A phenylalanine on a loop beside a largely hydrophobic sheet marks this site on the phosphatidylglycerol/phosphatidylinositol transfer protein from Gigasporaceae. The binder is a nanobody, numbered sequentially along its chain. Every structure and outcome here is a computational prediction, untested by experiment.

Target: MNQKFILAFILLVALSNPYDHFNIIVSPDPLIPGQNATFSVSGTLKQDITNNGVLIIEFQNQYFVPVGVDPTTSVPQTTAGNQFNVIFELKVPPNLPSSYNILAMIENGDVPIGCAIAQVN

Starting nanobody: QVQLVESGGGLVQAGGSLRLSCAASGYLSADTMMGWFRQAPGKEREGVAAMLIYFEPPLYADSVKGRFTISRDKGKNTVYLQMDSLKPEDTATYYCAAHDFRDTSPGGYHWGQGTQVTVSS

The two are predicted to dock like this:
Amino acid sequence: MNQKFILAFILLVALSNPYDHFNIIVSPDPLIPGQNATFSVSGTLKQDITNNGVLIIEFQNQYFVPVGVDPTTSVPQTTAGNQFNVIFELKVPPNLPSSYNILAMIENGDVPIGCAIAQVN
Amino acid sequence: QVQLVESGGGLVQAGGSLRLSCAASGYLSADTMMGWFRQAPGKEREGVAAMLIYFEPPLYADSVKGRFTISRDKGKNTVYLQMDSLKPEDTATYYCAAHDFRDTSPGGYHWGQGTQVTVSS
Repeated sequence: MNQKFILAFILLVALSNPYDHFNIIVSPDPLIPGQNATFSVSGTLKQDITNNGVLIIEFQNQYFVPVGVDPTTSVPQTTAGNQFNVIFELKVPPNLPSSYNILAMIENGDVPIGCAIAQVN
Repeated sequence: QVQLVESGGGLVQAGGSLRLSCAASGYLSADTMMGWFRQAPGKEREGVAAMLIYFEPPLYADSVKGRFTISRDKGKNTVYLQMDSLKPEDTATYYCAAHDFRDTSPGGYHWGQGTQVTVSS
């Protein structure tokens, strides 16, 4: 009985808007297909990131279709209320078109933490 | 499997409005992006608007920015496309689509059957 109320309360809080709005900065900007680039994702945490933190990057064409695979990297443990910055160097898909989207998602295990989006026309 | 059902299409005069709905059944993760695509006769299917179901801001094609608004129903796997200031060039079959952000396989999108939108001058 009490366990079900606690789980229901946790689920209600998680459904309200689980992703915080984070910032993304890329270098070079715009990206150069087939070359390495640096992705800096930052924000202030409202939730802890434990040892299960991950940053996921997805590239999309202008019609929201994914380009390439979604590279990931681990994210350091960080306590809620602190500033967070992760830097991820990765190779830009060689078939990235001149107009594209970048989606960055930070999760702690399966728990959403923050997301950032950039559109380049 | 995930199934998507669109509704709300129809015939409308230029300058008018329509609201499309897409209900998803089956399992959708927190990493699910839902969106709207359209295809006019003799043209390629193109992305119109998309969002992660738990994150703002949404993505829009340039041709619809300021006129179309994608949104979701809190507590349901339903997304809406509010289409305002409709133009004859918006005439198309509109498809709802769902994509798991971590699934980059070629069949990563799940598609609805489509709903017709016709804008008369």

The loop phenylalanine is target F64, and the sheet carries L103, M105, C115 and I117, with acidic E58 and E107 nearby. Replacements are always in the binder, and each round builds on the current lead, initially the starting nanobody.

The binder bearing R102E and T104R in CDR3 is predicted to engage the target less tightly than the current lead does. R102 packs on target I56 and forms a salt bridge with E107, while T104 grazes target V69. The variant has no reliable pose, but reversing the charge beside E107 is a plausible cause.

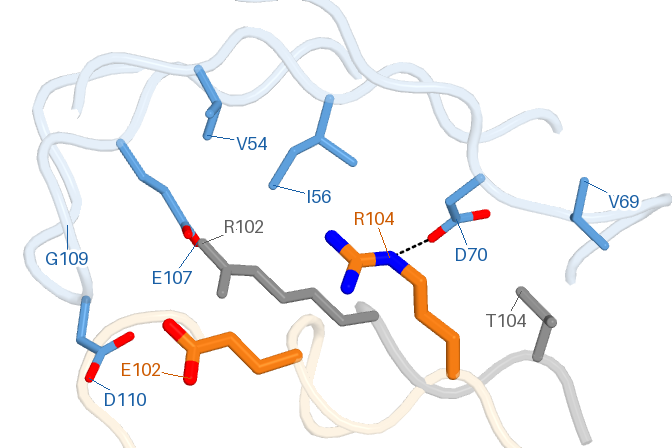
R102E and T104R near target I56, V69 and E107, with old side chains gray, new ones orange and target residues blue. Each close-up shows one of several predicted models, with close polar atoms joined by dashes; the text goes by what most predictions agree on, which may be fewer bonds.

For A30G with M33K in CDR1, the predicted advantage goes to the current lead. A30 brushes target Y19 and P112, and M33 rests on target L103. The variant cannot be placed with confidence; a lysine charge may be unwelcome against that leucine.

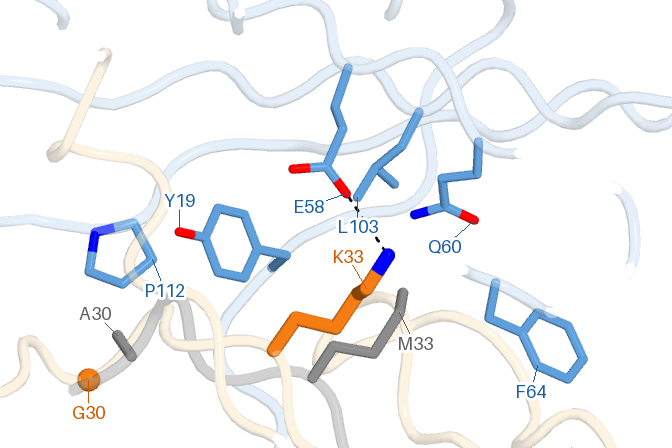
A30G and M33K near target Y19, L103 and P112.

P57A with R102G is a large predicted gain for binding, and this variant becomes the current lead. In CDR2, A57 touches the target only lightly, as the proline does. G102 gives up the salt bridge but hydrogen-bonds through its backbone to target D70, and binder D62 gains a hydrogen bond to target N121. Freer loops may settle better, though the two replacements cannot be separated.

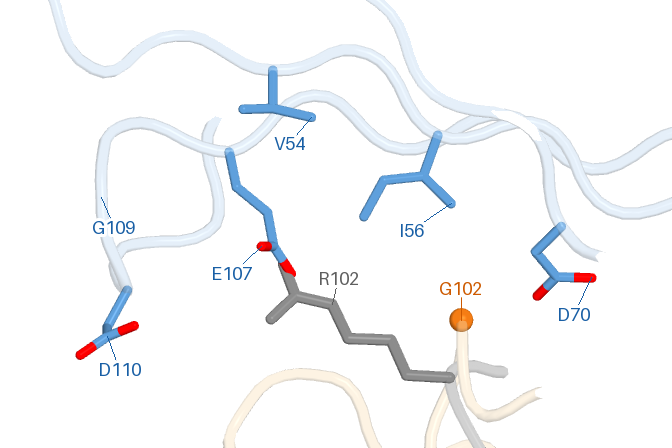
R102G near target I56, D70 and E107.

Against the target, A30K with D31N makes for an essentially unchanged binder in the prediction. K30 sits on target P112 as the alanine does. N31 stays on target M105 and trades charge repulsion with E107 for a hydrogen bond, which looks helpful but does not move the lead.

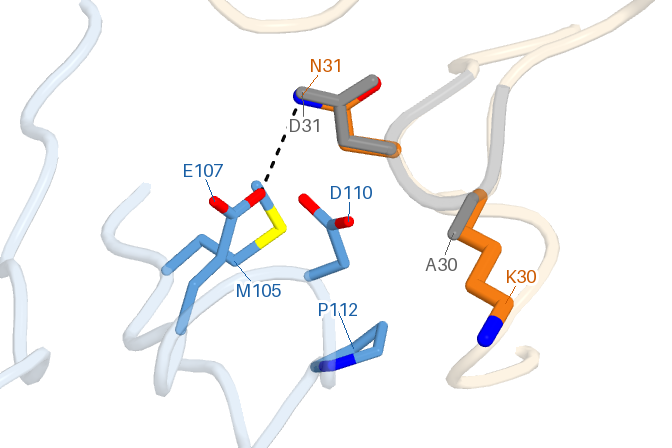
A30K and D31N near target M105, E107 and P112.

Under L52A and Y54L in CDR2, predicted binding is far worse. L52 covers target L103, C115 and I117, whereas alanine holds no lasting contact. L54 keeps the tyrosine's contacts with target Y19 and P112, so the uncovered hydrophobic patch is the likelier culprit.

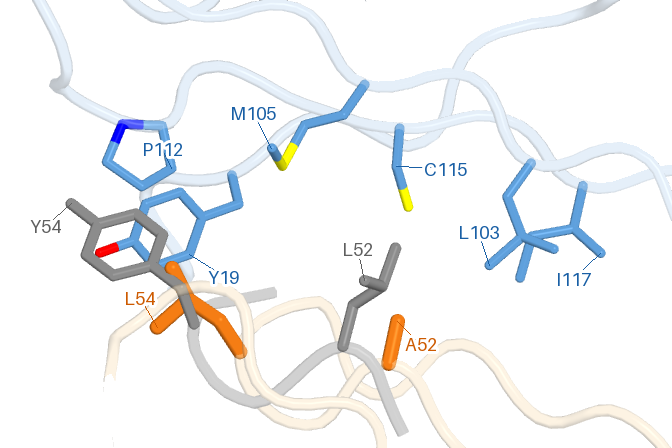
L52A and Y54L near target Y19, L103, P112, C115 and I117.

The binder bearing L52Y and E56S is expected to engage the target far less tightly than the current lead does. Y52 keeps the leucine's partners and adds target M105, but binder Y54 leaves target P112, and S56 lacks the backbone hydrogen bond from E56 to target N17. The larger ring may push CDR2 out of place.

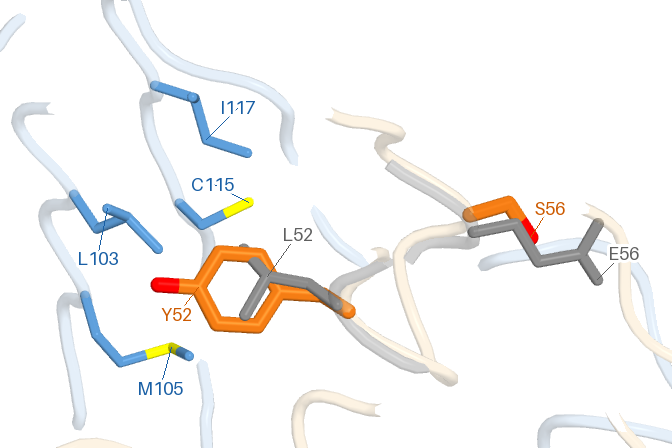
L52Y and E56S near target L103, M105, C115 and I117, with the old binder laid onto the new pose.

Comparing A57V plus H99Y with the current lead, predicted binding favors the lead. V57 packs more firmly than alanine on target H21, C115 and I117. In CDR3, Y99 keeps the histidine's contact with target P66 and adds hydrogen bonds to E58 and Q60. These richer contacts leave the loss unexplained.

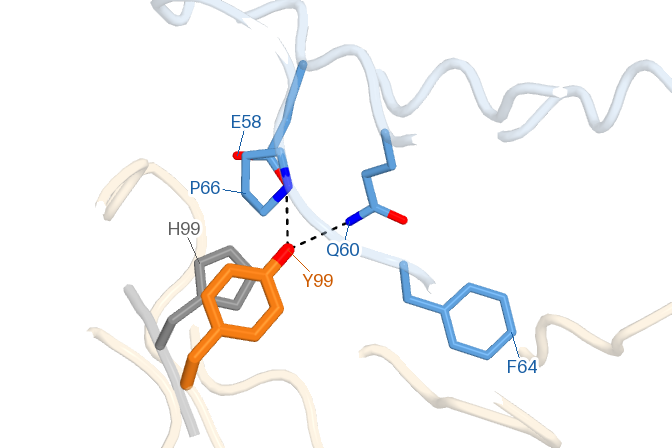
H99Y near target E58, Q60 and P66.

M33L with G108A is a predicted gain for binding and is carried forward. L33 keeps the methionine's contact with target L103 but not Q60, and position 108 has no stable contact before or after. Binder L52 picks up target M105 and binder T104 picks up target P66, so the benefit may be indirect.

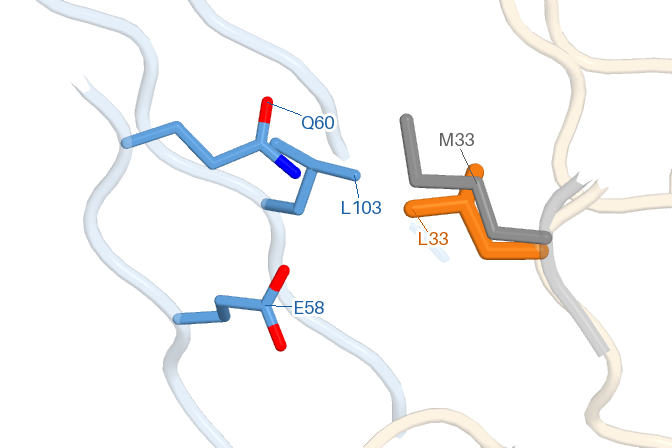
M33L near target E58, Q60 and L103.

Against the target, D31N with T104S makes for a binder predicted to be about the same, and the lead stays. N31 again hydrogen-bonds to target E107, while S104 lets go of target P66. Either both effects are small or they cancel.

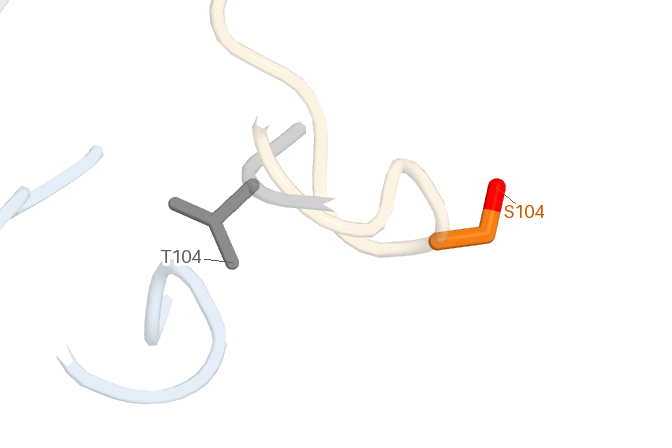
T104S, with the old binder laid onto the new pose and no target residue close enough to draw.

Under L52I and F55R, modelled binding is far worse. L52 lies on the hydrophobic sheet, and F55 spreads over target M105 and the stretch from P112 to C115. No trustworthy pose emerges, but a charge on this nonpolar surface and a differently branched side chain at 52 could both hurt.

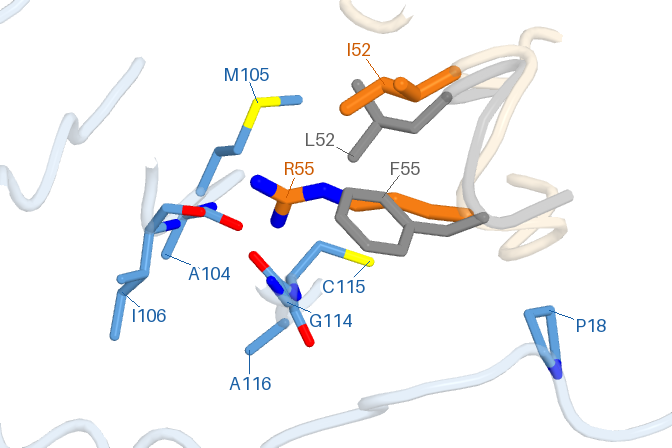
L52I and F55R near target M105, G114 and C115, with the variant laid onto the earlier design's pose.

The binder bearing D31Y and H99R is predicted to engage the target more tightly than the current lead does, and replaces it. Where D31 puts a negative charge near target E107, Y31 hydrogen-bonds to that glutamate and to the D110 backbone, extending its packing from M105 to P112. R99 turns the histidine's faint contact with target E58 into a salt bridge and packs on P66. Both suit the acidic surroundings, and either may drive the gain.

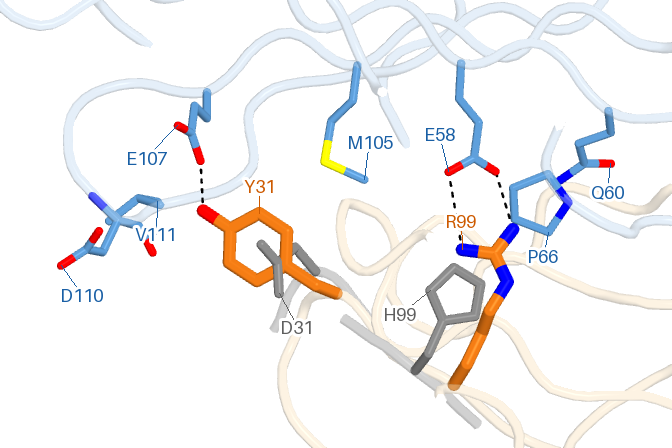
D31Y and H99R near target E58, P66, M105, E107 and D110.

For F55S with F101N, the current lead has a large predicted advantage. S55 retains only target Y19 from the phenylalanine's broad footprint. F101 in CDR3 covers target I56, E58, L103 and M105, whereas asparagine merely skims M105 and E107. Small polar groups probably bury too little of the sheet.

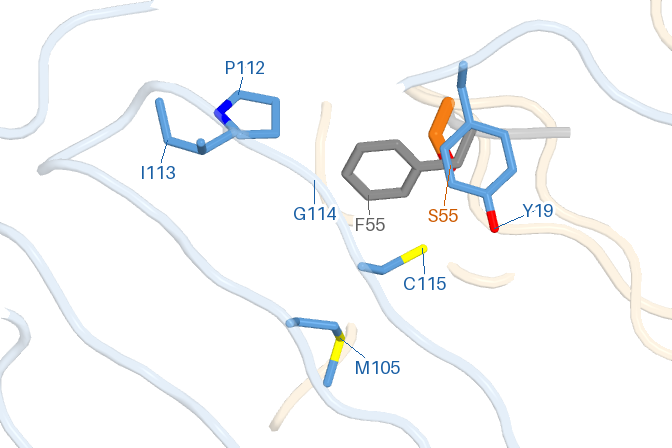
F55S near target Y19, M105 and P112 to C115.

F55L with E56Y is roughly binding-neutral in the prediction and is not kept. L55 holds target Y19, P112, G114 and C115, losing M105 and I113 but adding a backbone hydrogen bond to H21. Y56 only grazes target H21, where the glutamate has no lasting partner. Hydrophobic bulk at 55 seems to matter more than aromaticity.

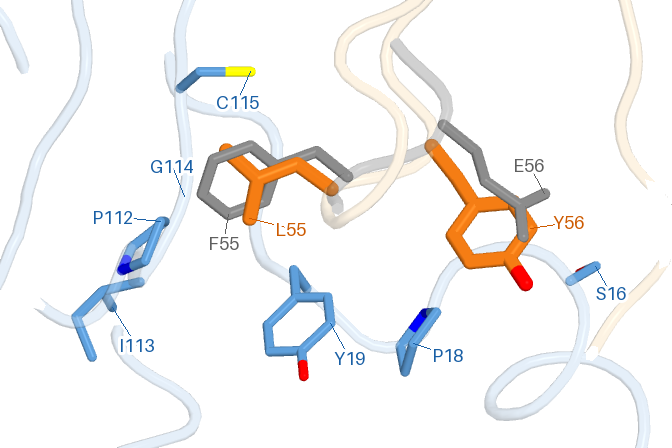
F55L and E56Y near target P18, Y19, P112 and C115.

Against the target, E56Q with L59S makes for a worse predicted binder. Q56 adds just a faint touch on target P18. L59 in CDR2 bridges target F64 and the sheet residues N101, L103, I117 and Q119, while serine keeps only F64, which probably explains the loss.

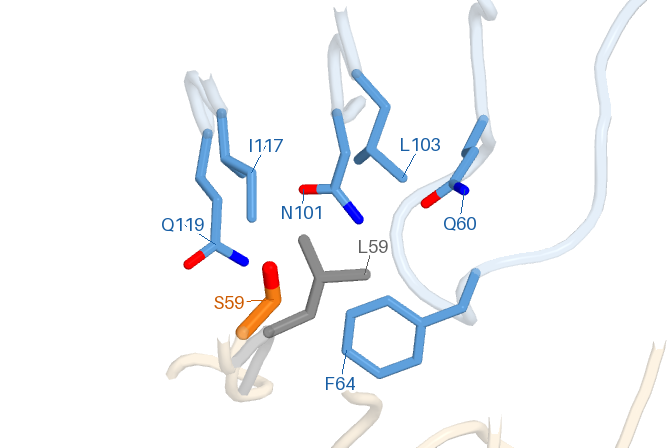
L59S near target F64, N101, L103, I117 and Q119.

Under L52N and L59A, computed binding is far worse. N52 leaves target L103 and C115 and scarcely reaches M105. A59 holds target I117 and Q119 but loses F64, N101 and L103. Removing both leucines likely hollows out the hydrophobic center.

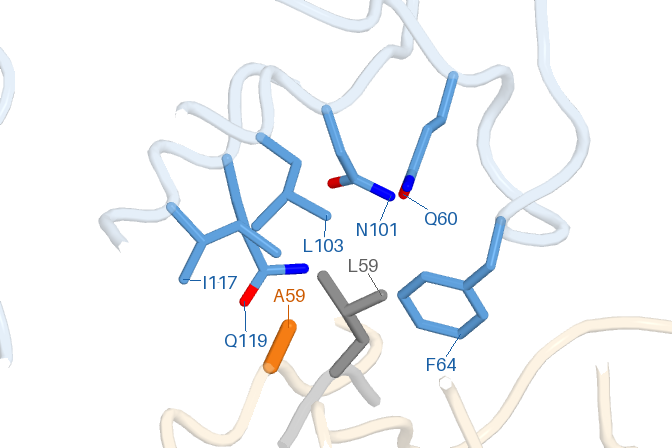
L59A near target F64, L103, I117 and Q119.

The binder bearing G102Y and T104Y is predicted to engage the target less tightly than the current lead does. Y102 packs on target I56 and hydrogen-bonds to E107, but the glycine's backbone bond to D70 disappears. Y104 extends from target P66 to V69 and D70. As with arginine at 102, side-chain contacts may be worth less than the backbone arrangement glycine permits.

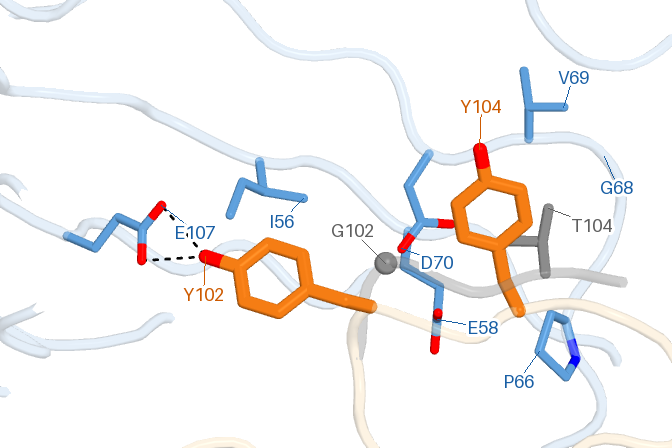
G102Y and T104Y near target I56, P66, V69, D70 and E107.

Between Y31H plus A57I and the current lead, the prediction favors the lead. H31 keeps target E107 and P112 but loses the tyrosine's hold on M105 and D110. I57 presses on target H21, C115 and I117, as valine does. Shorter reach at 31 or crowding at 57 could be responsible.

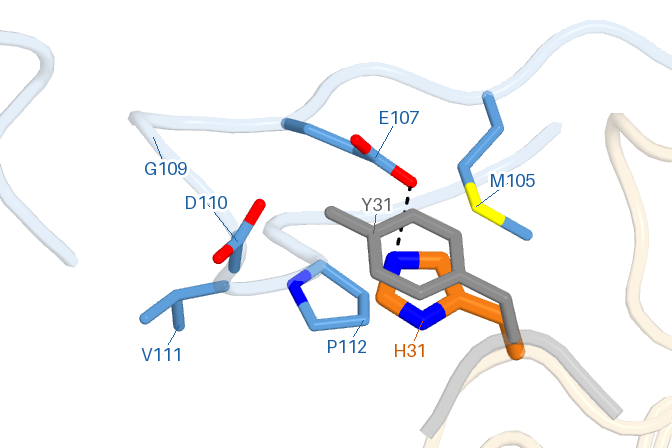
Y31H near target M105, E107, D110 and P112.

Y31L with Y54W is a predicted loss for binding. L31 keeps only target M105, and its side chain cannot hydrogen-bond to E107 or D110. W54 rests on target P112 just as the tyrosine does, which points to position 31.

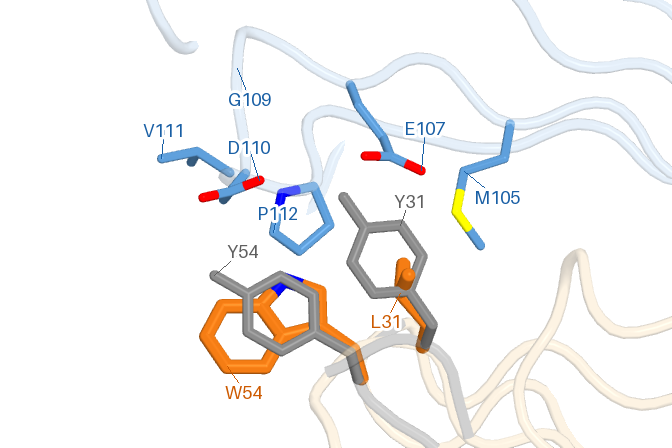
Y31L and Y54W near target M105, E107, D110 and P112.

The best design overall carries D31Y, M33L, P57A, H99R, R102G and G108A. It has a confidently modelled interface and is predicted to bind far better than the starting nanobody.

Final sequence: QVQLVESGGGLVQAGGSLRLSCAASGYLSAYTLMGWFRQAPGKEREGVAAMLIYFEAPLYADSVKGRFTISRDKGKNTVYLQMDSLKPEDTATYYCAARDFGDTSPGAYHWGQGTQVTVSS

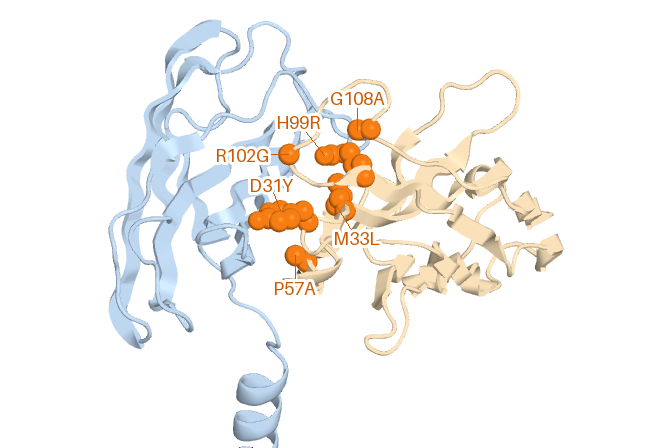
The final complex, with the target pale blue, the binder pale orange and side chains that differ from the start as orange spheres.

The predictions favor a hydrophobic center, with binder L52, F55, L59 and F101 covering the target's sheet and L59 also reaching target F64. Leucine can stand in at 55, but every variant that changes L52 fares far worse. Binder F37, A50 and Y109 also meet target F64, while framework E46, Y60 and D62 hydrogen-bond to target Y63, Q119 and N121.

At the acidic edge, they favor binder tyrosine at 31, which both packs and hydrogen-bonds around target E107 and D110, and arginine at 99 opposite target E58. Glycine at binder 102 and alanine at 57 appear preferable to larger residues. Since replacements come in pairs, these individual preferences are inferences. The things to avoid are charged or small polar side chains on the hydrophobic sheet, trimming the central leucines, and adding bulk merely to make more contacts.